Designing a minibinder against an Actinomycetes protein

The target is the cardiolipin synthase N-terminal domain-containing protein from Actinomycetes.

Target sequence: MPKRTKKKWSDLTSGQQTVVLVVGCLQLSLAATAWTDLARRPAEEVNGSKAMWAAVIAVNFFGPIAYFARGRRIPPKQLSSPA

Starting binder: SLEEMKSLINLAKAFTSYIASHVVRTIDEVIEEIERERERGGGRERELEREERDMKIMKSIAIGKFSFALFMLDEMLAAL

None of these binders has been made or tested, so every structure and outcome here is a computed prediction.

1. Q: Do F15Y, E51D and K65L damage binding relative to the starting design, our baseline? A: They do; predicted binding suffers. Binder K65 hydrogen-bonds to the target's Q27 and A58 backbone. Leucine still rests against target W35 and A58 but can make neither bond, a plausible cost. Binder Y15 gains a hydrogen bond to target S29, while the shorter D51 only grazes target A43. Packing on target T36 and L28 also thins, and the variant is dropped.

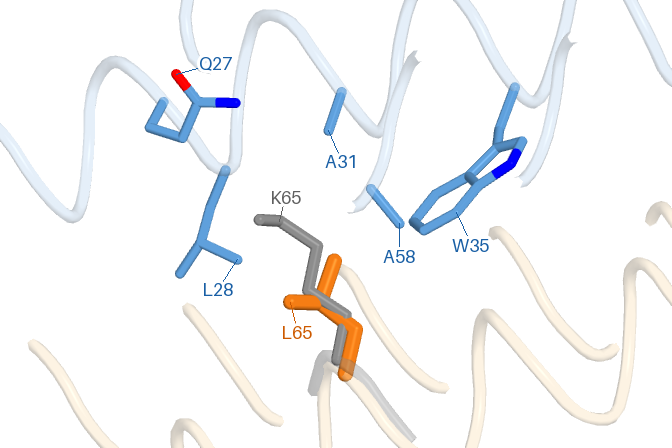
K65L beside target Q27, W35 and A58, with the old side chain in gray, the new one in orange and target residues in blue. Only one of the repeated predictions is pictured each time, with dashes for its possible hydrogen bonds; the text follows the consensus of the predictions, so the two can differ.

2. Q: How would you characterise the effect of D54N with A62S? A: Impaired binding is predicted, so the baseline stands. In the binder's second helix, D54 sits against target A51, whereas asparagine only brushes that area. Binder S62 still meets target W35, though its hydroxyl may suit the aromatic surface less well than alanine's methyl. Either mutation could be responsible.

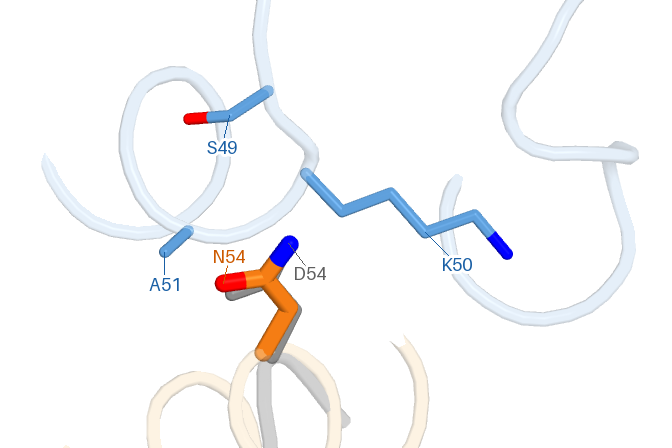
D54N near target S49, K50 and A51.

3. Q: Does the L8F, I9Q, A62E variant bind more tightly or more loosely than the baseline? A: Far more loosely, by prediction, and it is discarded. No reliable bound structure emerges, so only the old contacts offer clues. Binder I9 lies against target L21, with L8 at the margin, and binder A62 faces target W35. Putting an amide and a charge on these nonpolar spots is probably costly.

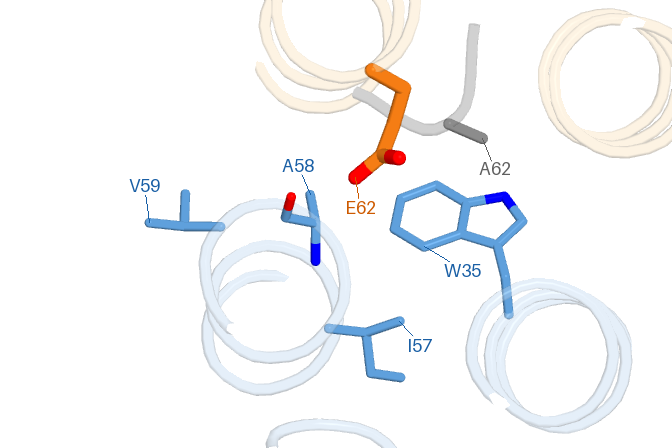
A62E with target W35, I57, A58 and V59.

4. Q: Any binding benefit from A12M and E47I? A: No predicted benefit, and no harm. In the binder's first helix, methionine turns A12's glancing contact with target C25 into proper packing. In the second, E47I removes a negative charge near target E44 but makes no lasting contact. Both look helpful, so the contacts don't explain the flat result. Neither is kept.

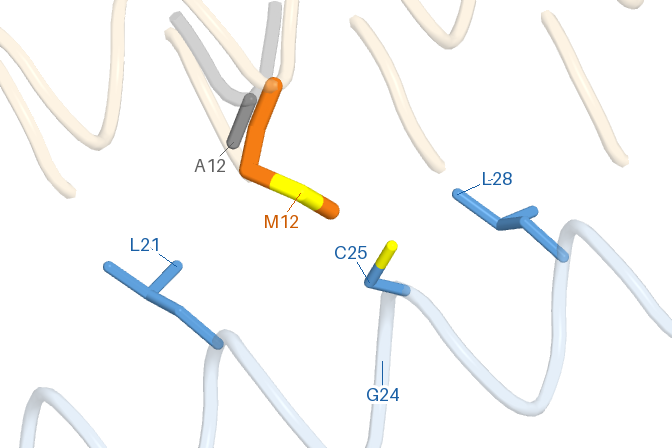
A12M beside target L21, G24, C25 and L28.

5. Q: Do E3S, H22Y and A78E hurt binding? A: They don't; predicted binding improves, and all three enter the baseline. Binder H22, in the first helix, only skims target T36, while the larger tyrosine settles against it. Binder positions 3 and 78 make no steady target contact before or after. Tyrosine offers the most visible explanation, but its share cannot be separated from theirs.

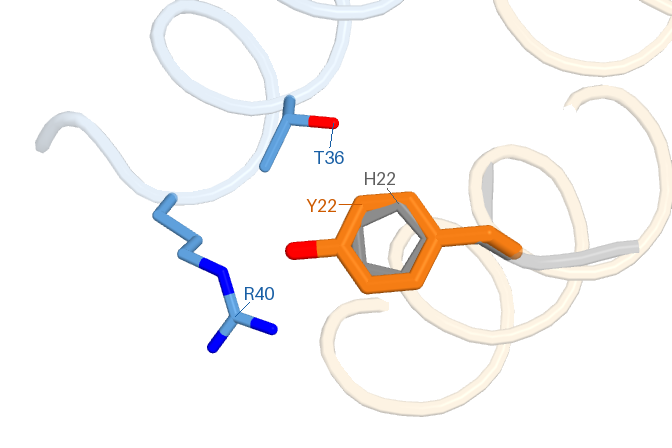
H22Y with target T36 and R40.

6. Q: What is the outcome of K65M? A: Weaker predicted binding, so lysine stays. Methionine preserves the packing against target W35 and A58 but loses the hydrogen bonds to the target's Q27 and A58 backbone. Because this mutation comes alone, it shows that binder position 65 matters. Lysine appears to do double duty, with a nonpolar stem for packing and a charged tip for hydrogen bonding.

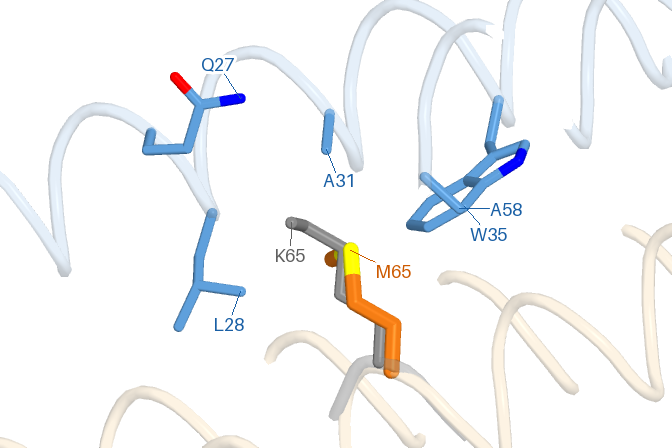
K65M among target Q27, W35 and A58.

7. Q: Do M76G and L80M tighten or loosen binding? A: They are predicted to loosen it and are left behind. Late in the second helix, binder M76 packs against target W9 and makes a backbone hydrogen bond to it. Glycine loses the bond and most of the contact, and may also destabilise the helix. At the binder's tip, M80 gives up leucine's faint contacts with target W9 and Q17.

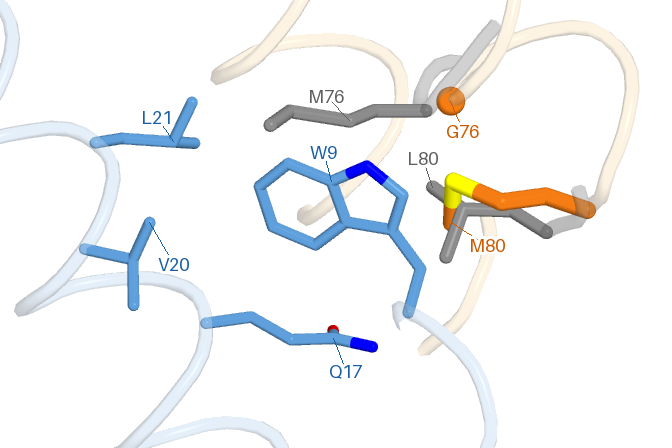
M76G and L80M near target W9, Q17, V20 and L21.

8. Q: Is anything gained from I19V, E51F and L73I? A: Predicted binding is about the same, and the baseline holds. Binder V19 grazes target L28 and A32 as isoleucine does, and binder F51 meets target A43 as glutamate does. L73I removes a light touch on target L21, and binder M76 loses its backbone bond to target W9. These may be minor changes, or their effects may cancel.

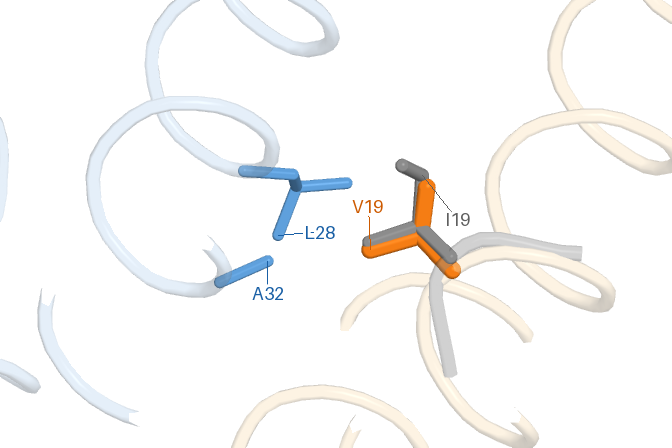
I19V beside target L28 and A32.

9. Q: Does A79S damage binding? A: It doesn't; predicted binding is stable, though without a gain the mutation is not adopted. Binder A79 sits at the fringe, brushing target W9 and S10, and serine brushes only W9. The backbone bond from binder M76 to target W9 disappears here too, which suggests that it contributes little.

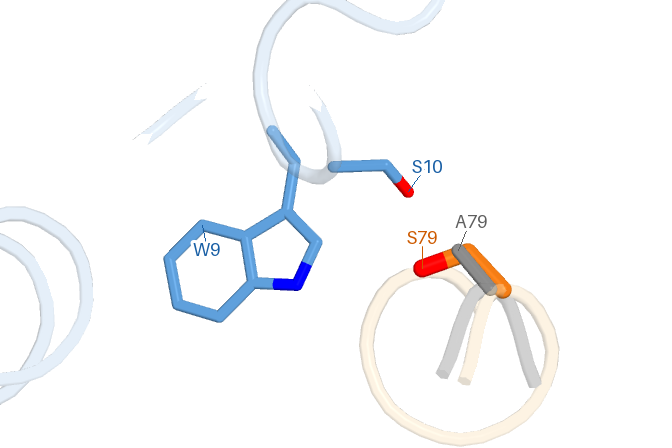
A79S near target W9 and S10.

10. Q: How does the binder fare with A69K and L80Y? A: Modelled binding is impaired, and neither is retained. Binder Y80 gains a hydrogen bond to target Q17, and binder F15 and I19 close in on target L28. However, K69 puts a long, charged side chain against that same leucine, and binder K65 loses its bond to target Q27. Crowding or burying a charge may outweigh the gains.

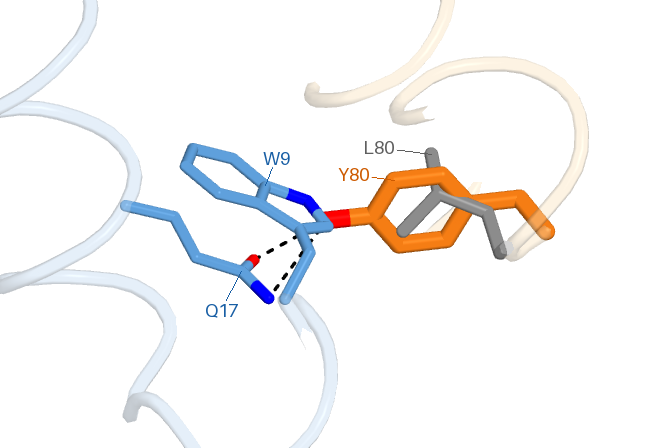
L80Y with target W9 and Q17.

11. Q: Would the M5A, M76L variant hold the target more tightly or more loosely? A: More loosely, according to the prediction, so both methionines remain. Binder M5 lies along target S14 and Q17, while alanine scarcely reaches Q17. Binder L76 keeps the packing on target W9 without the backbone bond. Since that bond seems dispensable, lost reach at binder position 5 is a reasonable suspect, though leucine's different shape could also matter.

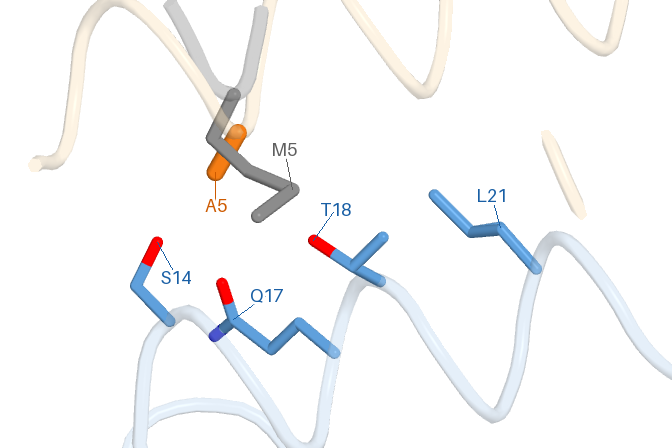
M5A beside target S14, Q17, T18 and L21.

12. Q: Any benefit from E35K and M58F? A: Yes, a predicted benefit, and both join the baseline. Binder F58 takes over methionine's place against target W35, L38, A39 and A54, while the contact with target K50 passes to binder M55. A rigid aromatic ring plausibly suits this hydrophobic patch. Binder K35 has no steady target contact, but the charge reversal could help indirectly, so the credit belongs to the pair.

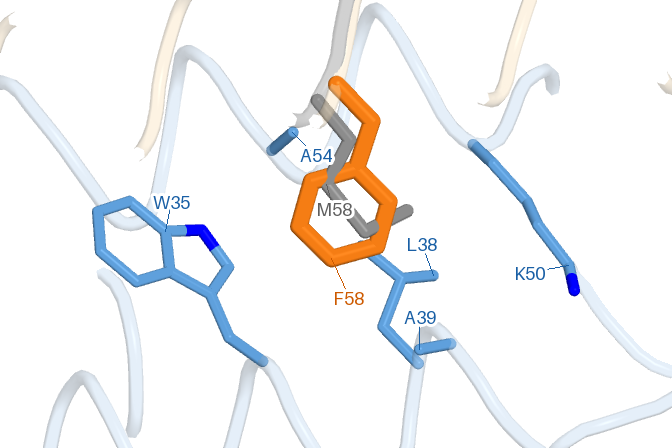
M58F among target W35, L38, A39, K50 and A54.

13. Q: Is binding harmed by I9V, F15Q and K65F? A: It is; predicted binding suffers badly, and the variant is rejected. Binder F65 lies against target A31, W35 and A58 but cannot supply lysine's hydrogen bond to the A58 backbone. F15Q trades a ring on target C25 for a polar side chain on target L28, which binder A69 no longer packs against. Binder V9 still meets target L21. The large drop may reflect losses on both helices.

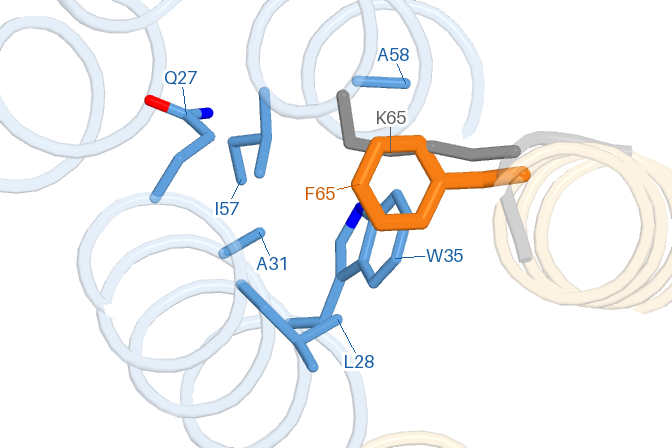
K65F with target Q27, A31, W35 and A58.

14. Q: What do F58Y and F66W do to binding? A: They severely impair it in the prediction, so both phenylalanines stay. In the baseline, binder F58 and F66 both touch target W35, and F66 also covers target L28. The variant cannot be placed on the target with confidence, leaving its contacts unknown. An added hydroxyl and a bulkier ring may be more than this nonpolar region accommodates.

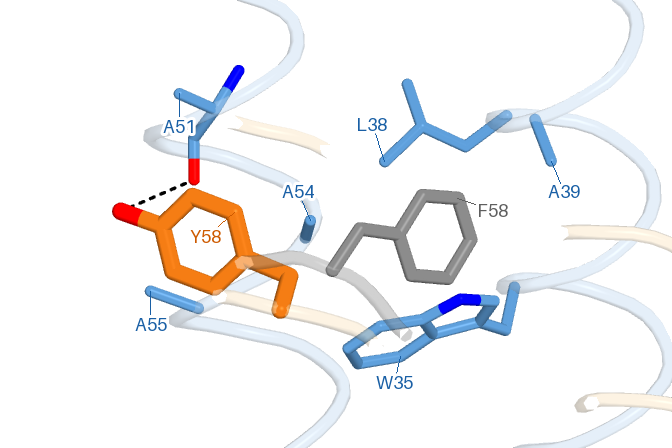
F58Y near target W35, L38, A39 and A54.

15. Q: Is binding tighter or looser with M5K, F15L and V30A? A: Looser, as computed, and the baseline is unchanged. Binder K5 forms hydrogen bonds to target S14 and Q17 but gives up methionine's packing on target W9 and Q17. Binder L15 loses the ring's contact with target C25, A30 no longer grazes target R40, and binder A69 stops packing on target L28. The new polar bonds apparently fail to repay the lost packing.

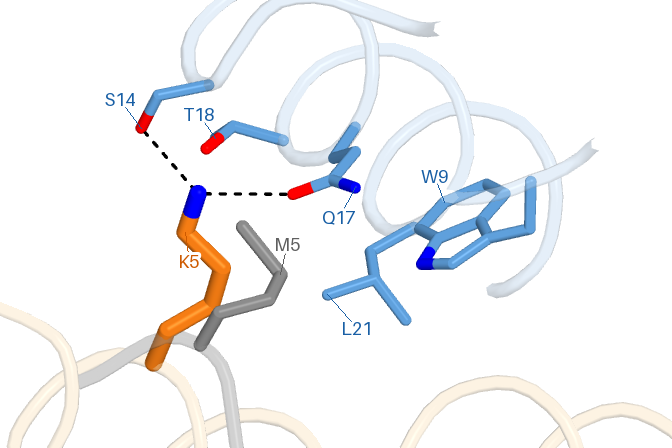
M5K beside target W9, S14 and Q17.

16. Q: Does A12Y bring any benefit? A: None; it is a predicted liability, and alanine stays. Where binder A12 only brushes target L21 and C25, tyrosine packs against both and G24, and hydrogen-bonds to the G24 and C25 backbone. Elsewhere, though, binder M5 loses its packing on target S14, as does binder A69 on target L28. The big ring may gain locally while disturbing the wider fit.

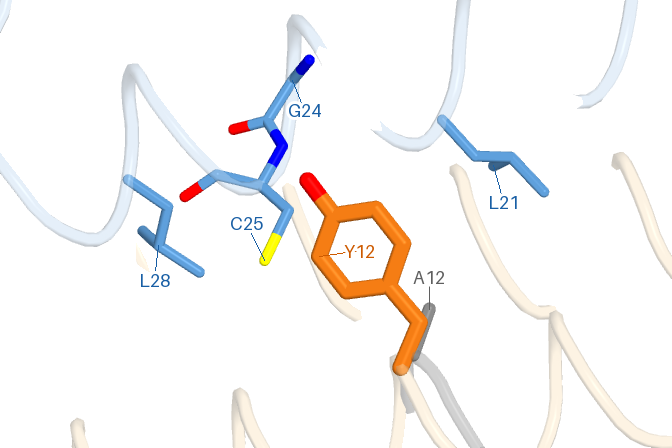
A12Y with target L21, G24, C25 and L28.

17. Q: Does L2P weaken binding? A: It doesn't; predicted binding improves, and proline is carried forward. Neither residue at binder position 2 makes steady contact with the target. Binder M5 even loses its packing on target S14, and binder M76 its backbone bond to target W9, so the contacts don't explain the gain. Proline often suits the start of a helix, which may be relevant here.

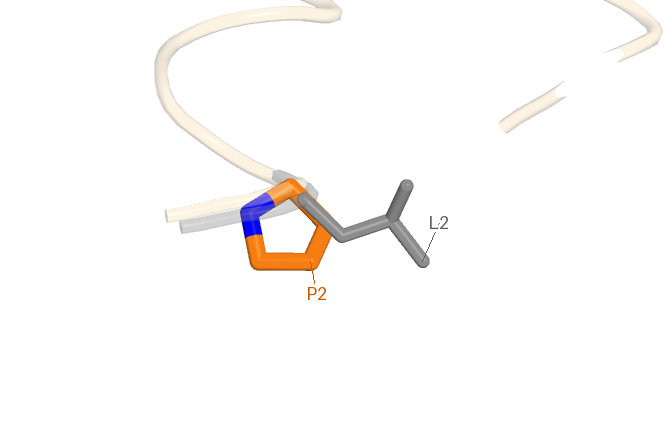
L2P, with no target residue near enough to show.

18. Q: How would you describe the result of M55L with F58M? A: Essentially unchanged predicted binding, so the baseline is kept. Binder L55 stays on target A39 but releases target K50, which the restored M58 picks up while covering the same hydrophobic patch as phenylalanine. Binder V30 also gains packing on target R40. An aromatic ring at binder position 58 therefore seems optional, at least in this combination.

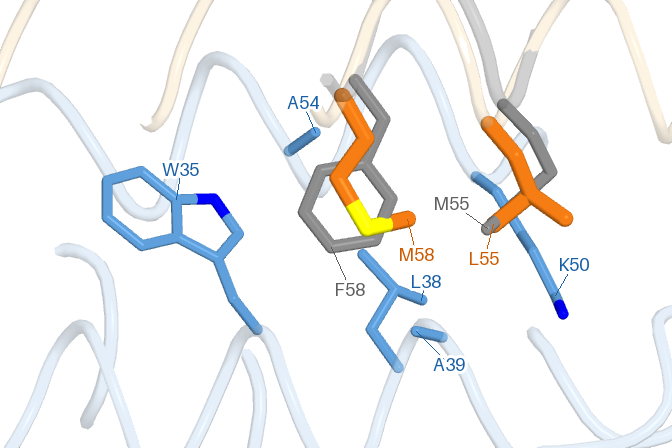
F58M and M55L among target W35, L38, A39, K50 and A54.

The best design is variant 17, which carries L2P, E3S, H22Y, E35K, M58F and A78E. It is predicted to bind far better than the starting design, and its interface is modelled with confidence.

Final binder: SPSEMKSLINLAKAFTSYIASYVVRTIDEVIEEIKRERERGGGRERELEREERDMKIFKSIAIGKFSFALFMLDEMLEAL

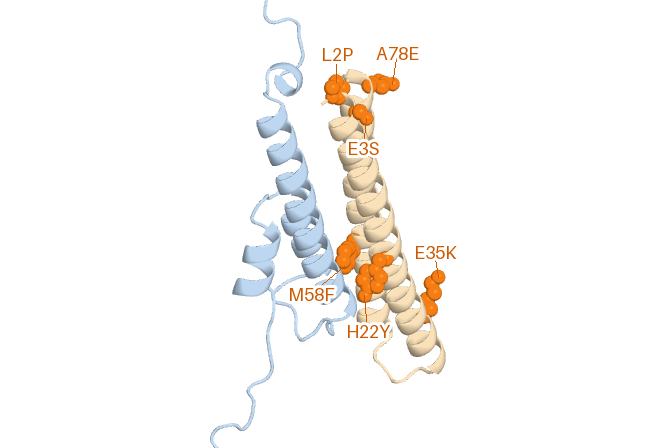
The final complex, with the target in pale blue, the binder in pale orange and side chains that differ from the start as orange spheres.

For this target, the predictions favor a pair of helices presenting a mostly hydrophobic face. Binder V23, F58, A62, K65 and F66 gather around target W35, while binder T16, F66 and A69 cover target L28. The clearest preference is for lysine at binder position 65, which both packs and donates hydrogen bonds: every variant with a nonpolar replacement fares worse. Binder position 58 suits a large hydrophobic side chain, either phenylalanine or, alongside L55, methionine.

Farther out, the favored designs keep binder I9 on target L21, F15 on target C25 and Y22 on target T36, with the long, flexible M5 and M76 against target W9. These preferences come from combined mutations, so they are less certain. Proline at binder position 2 helps on its own, despite lying off the interface.

The predictions argue against tyrosine at binder position 12 and against combining Y58 with W66. They also suggest avoiding polar or charged replacements for binder I9, A62 and A69, and leaving M5, F15 and M76 at full size. Extra hydrogen bonds are no guarantee of better predicted binding, especially when they come at the expense of existing packing.